Interviewer: What is the target, and where is the site?

Designer: It is a glycosyltransferase from Acidithiobacillus ferrooxidans, possibly just one domain. The site spans a helix, the acidic loop before it and neighbouring strands. All structures and binding effects here come from prediction, with no laboratory measurement behind them.

Interviewer: The target sequence is MTASIIVPCHNESGSLQTLYTRVRAVMDEAGEPWEMICVNDGSGDDTLLQLIALHHQDRRVRVIDLSRNFGKEAALTAGLDAAQGEAAIPLD

The starting binder, a nanobody, is QVQLVESGGGLVQAGGSLRLSCAASGRISGVNAYGWFRQAPGKEREIVGAIRRNGTPTYYADSVRGRVTISRDYAQNTVYLQMNSLKPEDTAVYYCAAIEIYRGGLLYLLKVEFYWGQGTQVTVSS

Predicted complex (target, then binder):
Amino acid sequence: MTASIIVPCHNESGSLQTLYTRVRAVMDEAGEPWEMICVNDGSGDDTLLQLIALHHQDRRVRVIDLSRNFGKEAALTAGLDAAQGEAAIPLD
Amino acid sequence: QVQLVESGGGLVQAGGSLRLSCAASGRISGVNAYGWFRQAPGKEREIVGAIRRNGTPTYYADSVRGRVTISRDYAQNTVYLQMNSLKPEDTAVYYCAAIEIYRGGLLYLLKVEFYWGQGTQVTVSS
């Protein structure tokens, strides 16, 4: 069963790499196909560049880039709408 | 299509410095960011850092943070990577990348295209 991990991101420069590492570890140990949909919610720091780097490193990371900061609920909704997995797991 | 030519690689002693250059030409109007990547023998290509088209923000991988700086010369369409305090583990082929970022459709899902130069070798002796 494919899982979609939905991650709203606003100014996550300091936390994004650690979060990705933990998600990969948990999901790879589970042994099921997975994707991580990161929603860049109008970040002003290097969050989007980090997301592009993660996408290059691991294509299971997918990125939604919102035109401005719409807030966590809207970002989660956008990610859920893009999810291709049979189960979706929002992360706050 | 954008074309990229890297230069400035070479052999340097540990603790030394190098400045790499990446001259961009051709279709540059579509480029949203430039990146420097590297590939050591037997390893996958990894990001070193990136810079948005307008010069900010910049991003640097943890393995090089504090030791590298990316900058641009807009008049010459050139991207630089200044590397200081070089270590033997920095030995790799360094690639410049032009990064085109597209928002697709209703969901704003990014499509990211990477255009690569041919690379320049950096060798750091112990």
């Amino acid at each position: 069963m494919t899982a979609s991990i939905i991650v709203p991101c606003h100014n996550e420069s300091g936390s994004l790499q650690t979060l990705y590492t933990r998600v990969r570890a948990v999901m790879d140990e589970a042994g099921e196909p997975w994707e991580m949909i990161c929603v860049n919610d109008g970040s002003g720091d290097d969050t989007l560049l980090q997301l592009i780097a993660l996408h290059h490193q691991d294509r299971r990371v997918r990125v939604i880039d919102l035109s401005r900061n719409f807030g966590k609920e809207a970002a989660l909704t956008a990610g859920l709408d893009a999810a291709q997995g049979e189960a979706a797991i929002p992360l706050d | 299509q954008v074309q990229l030519v890297e230069s400035g690689g070479g052999l340097v002693q540990a603790g030394g410095s190098l400045r790499l250059s990446c001259a961009a030409s051709g279709r540059i109007s579509g480029v949203n960011a430039y990146g420097w990547f590297r590939q050591a023998p037997g390893k996958e290509r990894e990001i070193v850092g990136a810079i948005r088209r307008n010069g900010t923000p910049t991003y640097y991988a943890d393995s090089v943070r504090g030791r590298v700086t990316i900058s641009r010369d807009y008049a010459q369409n050139t991207v630089y990577l200044q590397m200081n305090s070089l270590k033997p583990e920095d030995t790799a082929v360094y690639y410049c990348a032009a990064i085109e970022i597209y928002r697709g459709g209703l969901l704003y899902l990014l499509k990211v295209e990477f255009y690569w130069g041919q690379g320049t070798q950096v060798t750091v002796s112990s």

With each chain numbered sequentially, how do they meet?

Designer: The binder's CDR2 loop lies against the target's Asp45, Asp46 and Leu49. CDR3 covers the target's Ile52 and pairs with its strand at Val63 and Asp65, while framework residues meet its Ala53 and His56. Each candidate is compared with the template, the best design so far.

Interviewer: Which way does binding move with A50Q+Y108E+L110I?

Designer: Sharply downward, in the prediction. The binder's Ala50 sits against the target's Leu49, and its Tyr108 and Leu110 form the backbone hydrogen bonds to the strand. The candidate has no reliable placement. Glutamate near the target's Asp65 could be repelled, but no edit is isolated.

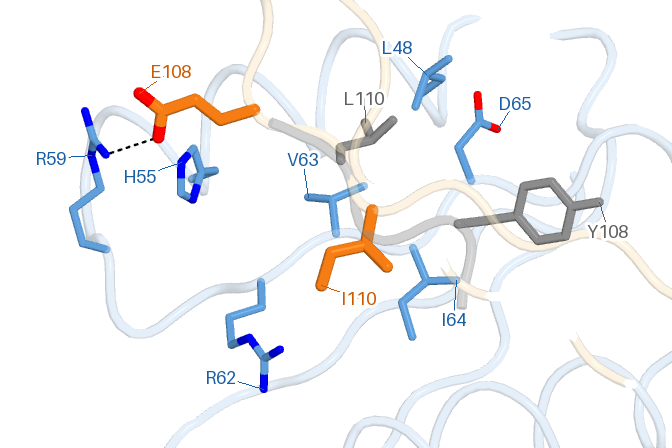
L110I and Y108E near the target's Val63, Ile64 and Asp65, with old side chains gray, new ones orange and target residues blue. In every panel, a dashed line is a polar contact in that particular model; only those that persist from model to model count as bonds in the text.

Interviewer: Is binding lost with L110H?

Designer: No, a large gain is predicted, and this becomes the template. Binder position 110 gives up the target's Val63 and Asp65, backbone bond included, to rest on its Ile64. The binder's Arg52 and Ile101 now reach the target's Leu48, and its Val112 reaches Val63, so the benefit may come from the loops settling differently.

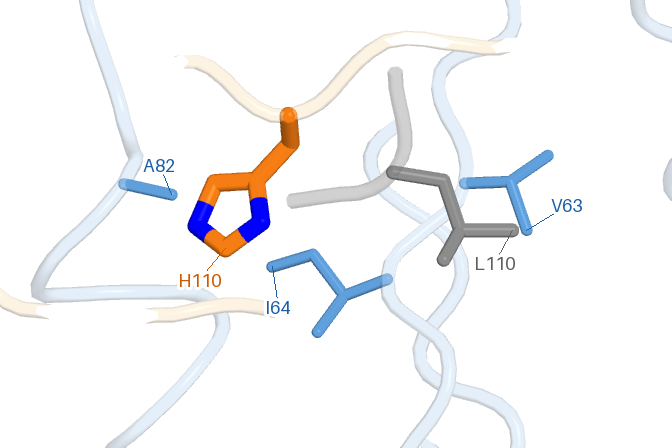
L110H by the target's Val63, Ile64 and Ala82, with the old binder overlaid on the new pose.

Interviewer: Would I51M+I101M loosen the grip?

Designer: Yes, the modelled grip is much looser. The binder's Ile101 lies against the target's Leu48 and Ile52, whereas methionine only grazes its Ile64, Ala78 and Asp81. Binder position 51 loses its faint touch on the target's Leu49, and the pose shifts. Either edit could be responsible.

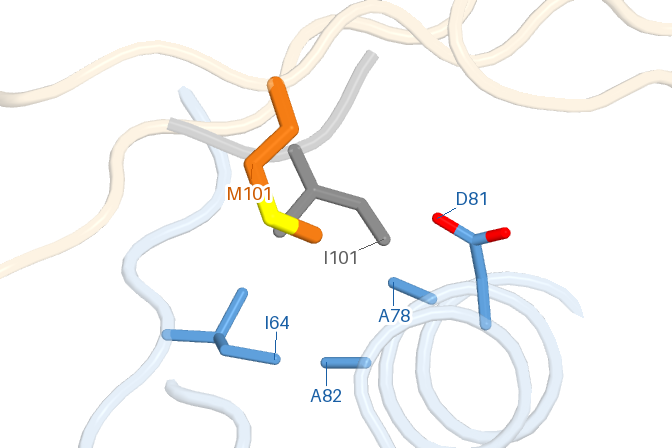
I101M near the target's Ile64, Ala78 and Asp81, with the old binder overlaid on the new pose.

Interviewer: Does I51F outperform the template?

Designer: No, it is predicted to underperform badly. Both side chains merely brush the target's Leu49, but the binder's Pro57 loses the target's Asp46 and its Tyr59 loses Ala53. Ile51 may hold CDR2 in shape.

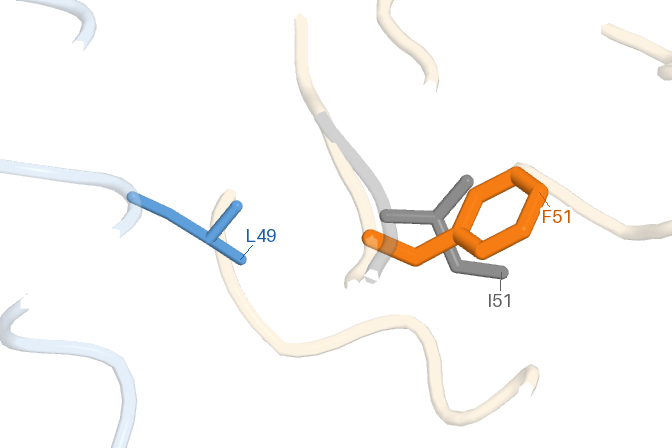
I51F beside the target's Leu49.

Interviewer: What direction does T58I take?

Designer: Steeply downward in computed binding, with no dependable pose. The binder's Thr58 only skims the target's Asp46 and Leu49, so its contacts don't explain this.

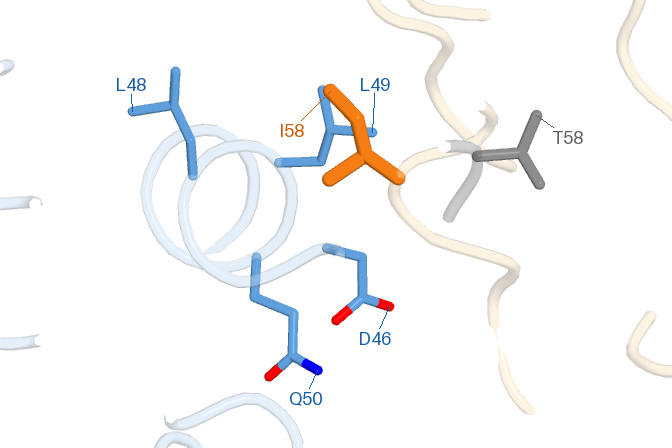
T58I overlaid on the earlier pose, near the target's Asp46 and Leu49.

Interviewer: Does P57L+Y59H cost binding?

Designer: Yes, predicted binding declines. The binder's His59 makes a hydrogen bond to the target's Asp46 but misses Ala53, which tyrosine reaches. Leu57 keeps only the target's Asp45, where proline also covers Asp46, and the binder's Ala50 leaves the target's Leu49. The new bond apparently cannot repay the lost packing.

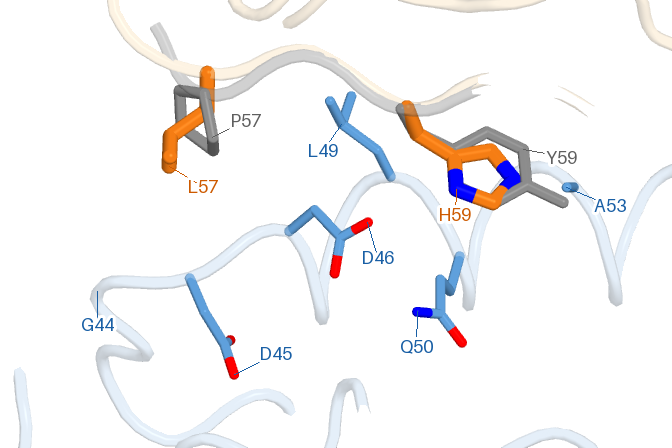
Y59H and P57L by the target's Asp45, Asp46, Leu49 and Gln50.

Interviewer: Would A33M lose grip?

Designer: Yes, it is expected to loosen greatly. The binder's Ala33, in CDR1, lies just within reach of the target's Leu49 and Ile52. Methionine yields no trustworthy pose, perhaps for lack of room.

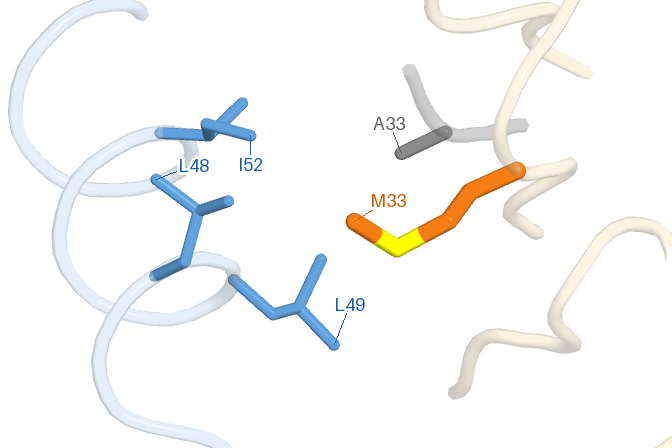
A33M near the target's Leu48, Leu49 and Ile52.

Interviewer: Does F114Q beat the template?

Designer: No, the prediction puts it far behind, without a settled pose. The binder's Phe114 covers the target's Ile52, His55 and His56. Polar, flexible glutamine probably cannot replace that broad ring.

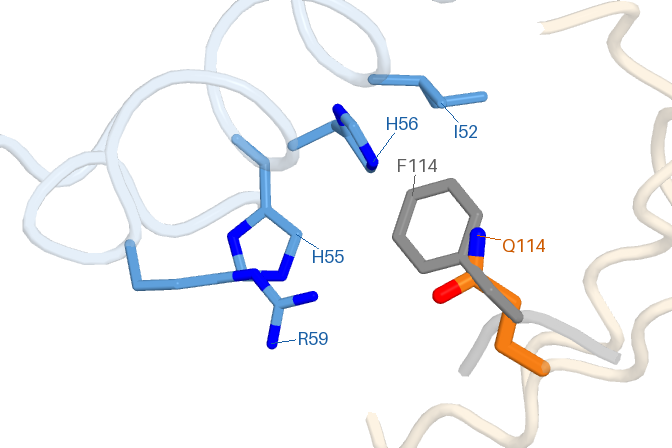
F114Q overlaid on the earlier pose, by the target's Ile52, His55 and His56.

Interviewer: Which way does A33W send binding?

Designer: Far downward, as modelled. Tryptophan, like methionine, leaves the placement uncertain, which supports the idea that space is tight by the target's Leu49 and Ile52.

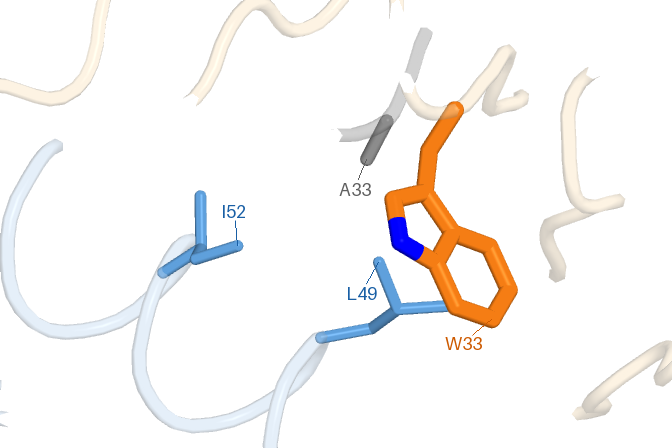
A33W beside the target's Leu49 and Ile52.

Interviewer: Is binding lost with Y59H+R103D?

Designer: Yes, a heavy loss is predicted, with no convincing pose. In the template, the binder's Tyr59 lies along the helix and its Arg103 touches the target's Ser67. His59 allowed a pose earlier, so an aspartate near the target's Asp65 is suspect, though untested alone.

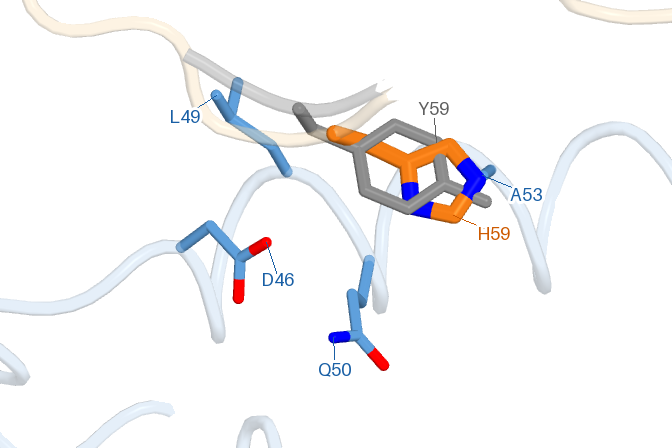
Y59H overlaid on the earlier pose, by the target's Asp46, Leu49, Gln50 and Ala53.

Interviewer: Would Y108P+L109Y+V112I slacken the grip?

Designer: No, the predicted grip tightens, and this is the new template. Binder positions 108 and 109 go from no stable contact to proline on the target's Ala82 and tyrosine packed and hydrogen-bonded to its Arg62. Ile112, larger than valine, adds the target's Ile52 to His55 and Val63. The binder's His110 also gains hydrogen bonds to the backbone of the target's Val63 and Asp65, although contacts from Arg52 to the target's Leu48 and from Phe114 to its His55 disappear. Proline may stiffen the loop for strand pairing, but the edits share the credit.

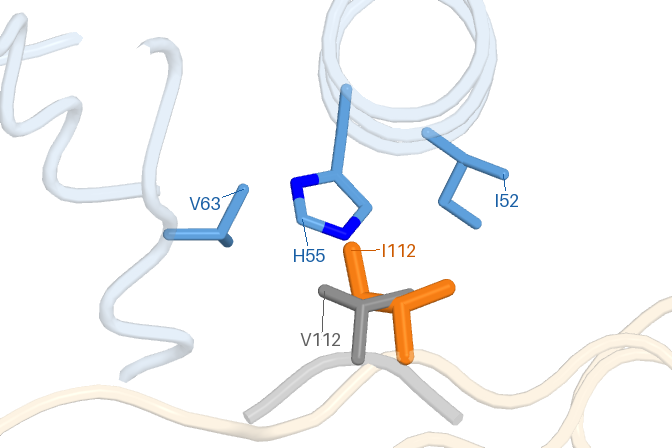
V112I among the target's Ile52, His55 and Val63.

Interviewer: Does I99V+I101L+H110W do better than that?

Designer: No, it underperforms in the prediction. Binder positions 99 and 101 both keep the target's Ile52, though 101 loses Leu48. Trp110 still lies on the target's Ile64 and Asp65, but without histidine's hydrogen bonds, and the binder's Tyr109 loses its bond to the target's Arg62. The bulkier ring may disturb the pairing.

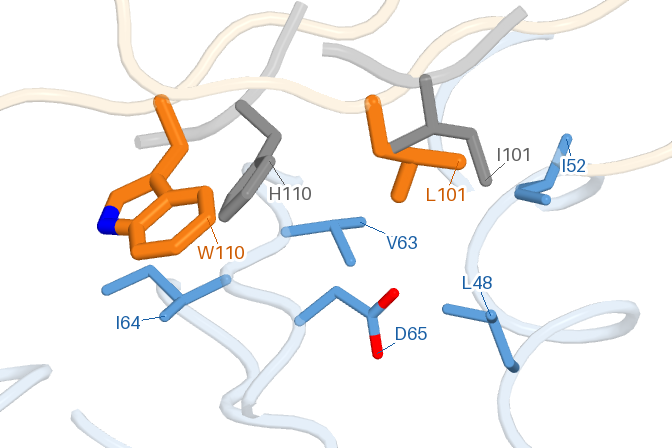
H110W and I101L near the target's Ile52, Val63, Ile64 and Asp65.

Interviewer: Where does P57M+P108F move binding?

Designer: Downward, by the prediction. The binder's Met57 adds the target's Leu49 to Asp45 and Asp46, and Phe108 adds its Asp81 to Ala82. The extra contact doesn't explain a decline; losing the prolines' rigidity might.

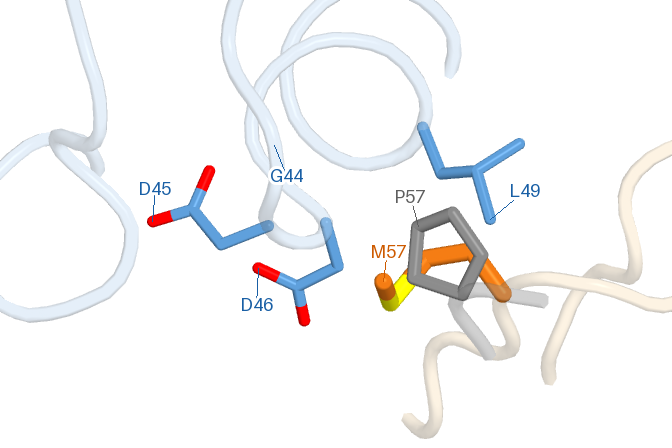
P57M by the target's Asp45, Asp46 and Leu49.

Interviewer: Does T58S+Y59F+I101A give up binding?

Designer: Yes, computed binding falls steeply and no firm pose emerges. Each edit trims the binder: a methyl at 58, a hydroxyl at 59 near the target's Asp46 and Gln50, and most of the side chain covering its Leu48 and Ile52 at 101. Their effects cannot be separated.

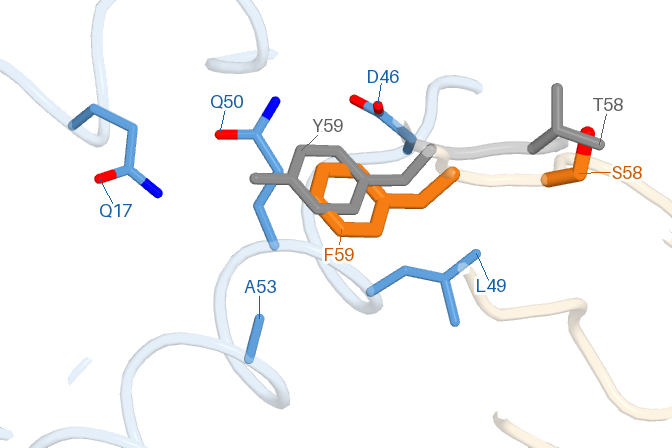
Y59F and T58S overlooking the target's Asp46, Leu49 and Gln50.

Interviewer: Would Y59D+P108N+Y109W weaken the hold?

Designer: Yes, a far weaker hold is expected, with the pose unresolved. The binder's Asp59 would bring negative charge toward the target's Asp46, while the other edits remove the proline on its Ala82 and the tyrosine bonded to its Arg62. Any could contribute.

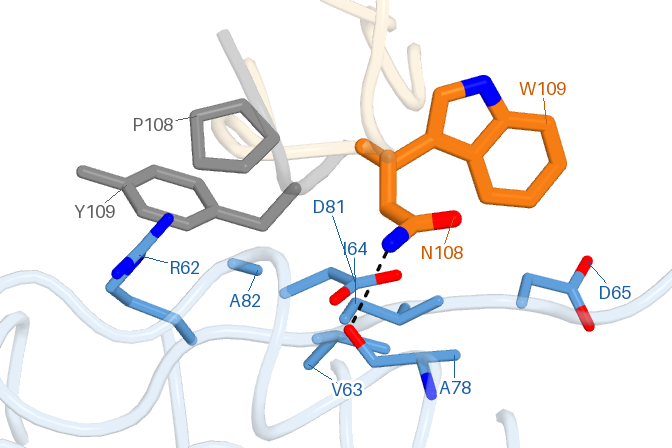
Y109W and P108N near the target's Arg62, Ile64 and Ala82.

Interviewer: Does I101L+L106N outperform the template?

Designer: Yes, it is predicted to, and it becomes the template. The binder's Leu101 keeps the target's Ile52 and trades Leu48 for Asp65, while its Tyr109 gains the target's Ile37. Binder position 106 has no lasting contact either way, so asparagine may simply suit an exposed spot. Neither edit is isolated, but Leu101 now seems a less likely cause of the decline with I99V+I101L+H110W.

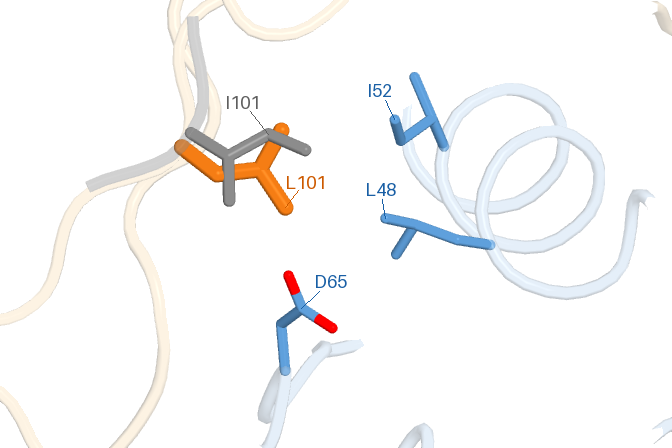
I101L among the target's Leu48, Ile52 and Asp65.

Interviewer: Which direction for F114L?

Designer: Strongly downward in the prediction, with no reliable pose. Leucine is hydrophobic yet fares like glutamine, suggesting that the target's Ile52 and His56 need the ring's size or flatness.

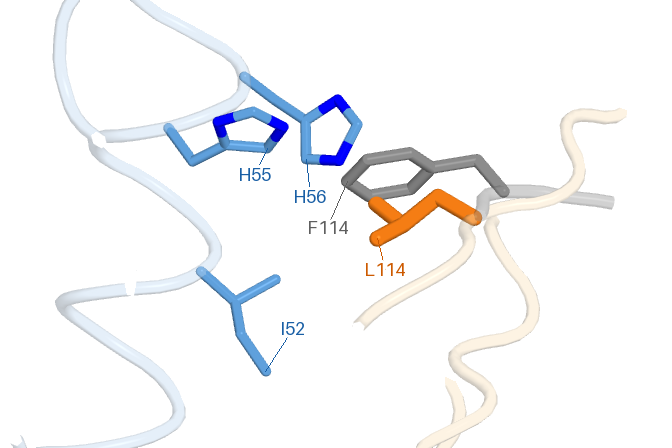
F114L beside the target's Ile52, His55 and His56.

Interviewer: Is binding lost with T58K?

Designer: No, predicted binding is about preserved, and the template stays. Like threonine, lysine only grazes the target's Asp46 and Leu49, with no salt bridge. Binder position 58 may tolerate polar side chains better than isoleucine, though the templates differ.

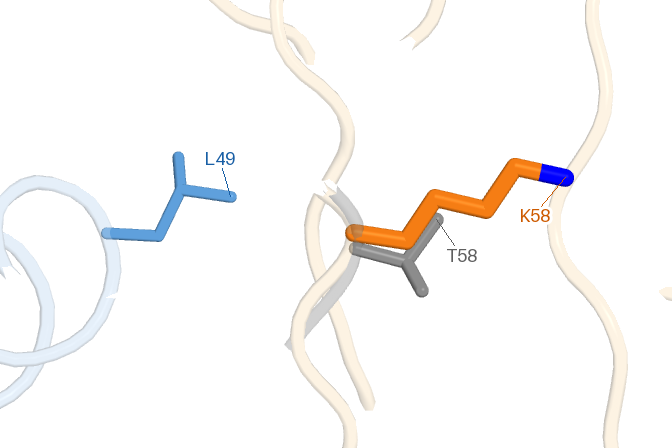
T58K near the target's Leu49.

Interviewer: Which design comes out best?

Designer: The one carrying I101L+L106N+Y108P+L109Y+L110H+V112I, with a confidently modelled interface and far better predicted binding than the start. Its sequence is QVQLVESGGGLVQAGGSLRLSCAASGRISGVNAYGWFRQAPGKEREIVGAIRRNGTPTYYADSVRGRVTISRDYAQNTVYLQMNSLKPEDTAVYYCAAIELYRGGNLPYHKIEFYWGQGTQVTVSS

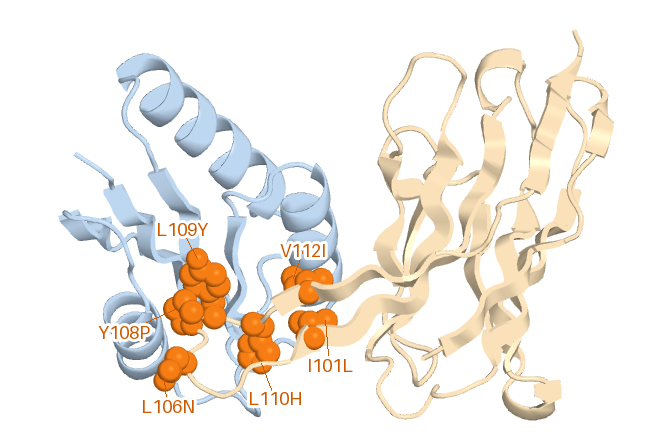
The final complex, with the target pale blue, the binder pale orange and side chains that differ from the start as orange spheres.

Interviewer: So what does this target want from a binder?

Designer: The predictions favor hydrophobic cover on its helix: aliphatic side chains at binder positions 99, 101 and 112 around the target's Ile52, phenylalanine at 114 against its Ile52 and His56, and tyrosine at 59 across its Leu49 and Gln50. Along the target's strand, they favor the binder's His110 pairing with Val63 and Asp65, and its Tyr109 against Arg62. Prolines at binder positions 57 and 108 appear worth keeping.

They disfavor bulk at binder position 33, replacing its Ile51 or Phe114, and isoleucine at 58. Less certainly, since those edits came in combinations, they disfavor acidic side chains near the target's Asp46 and Asp65.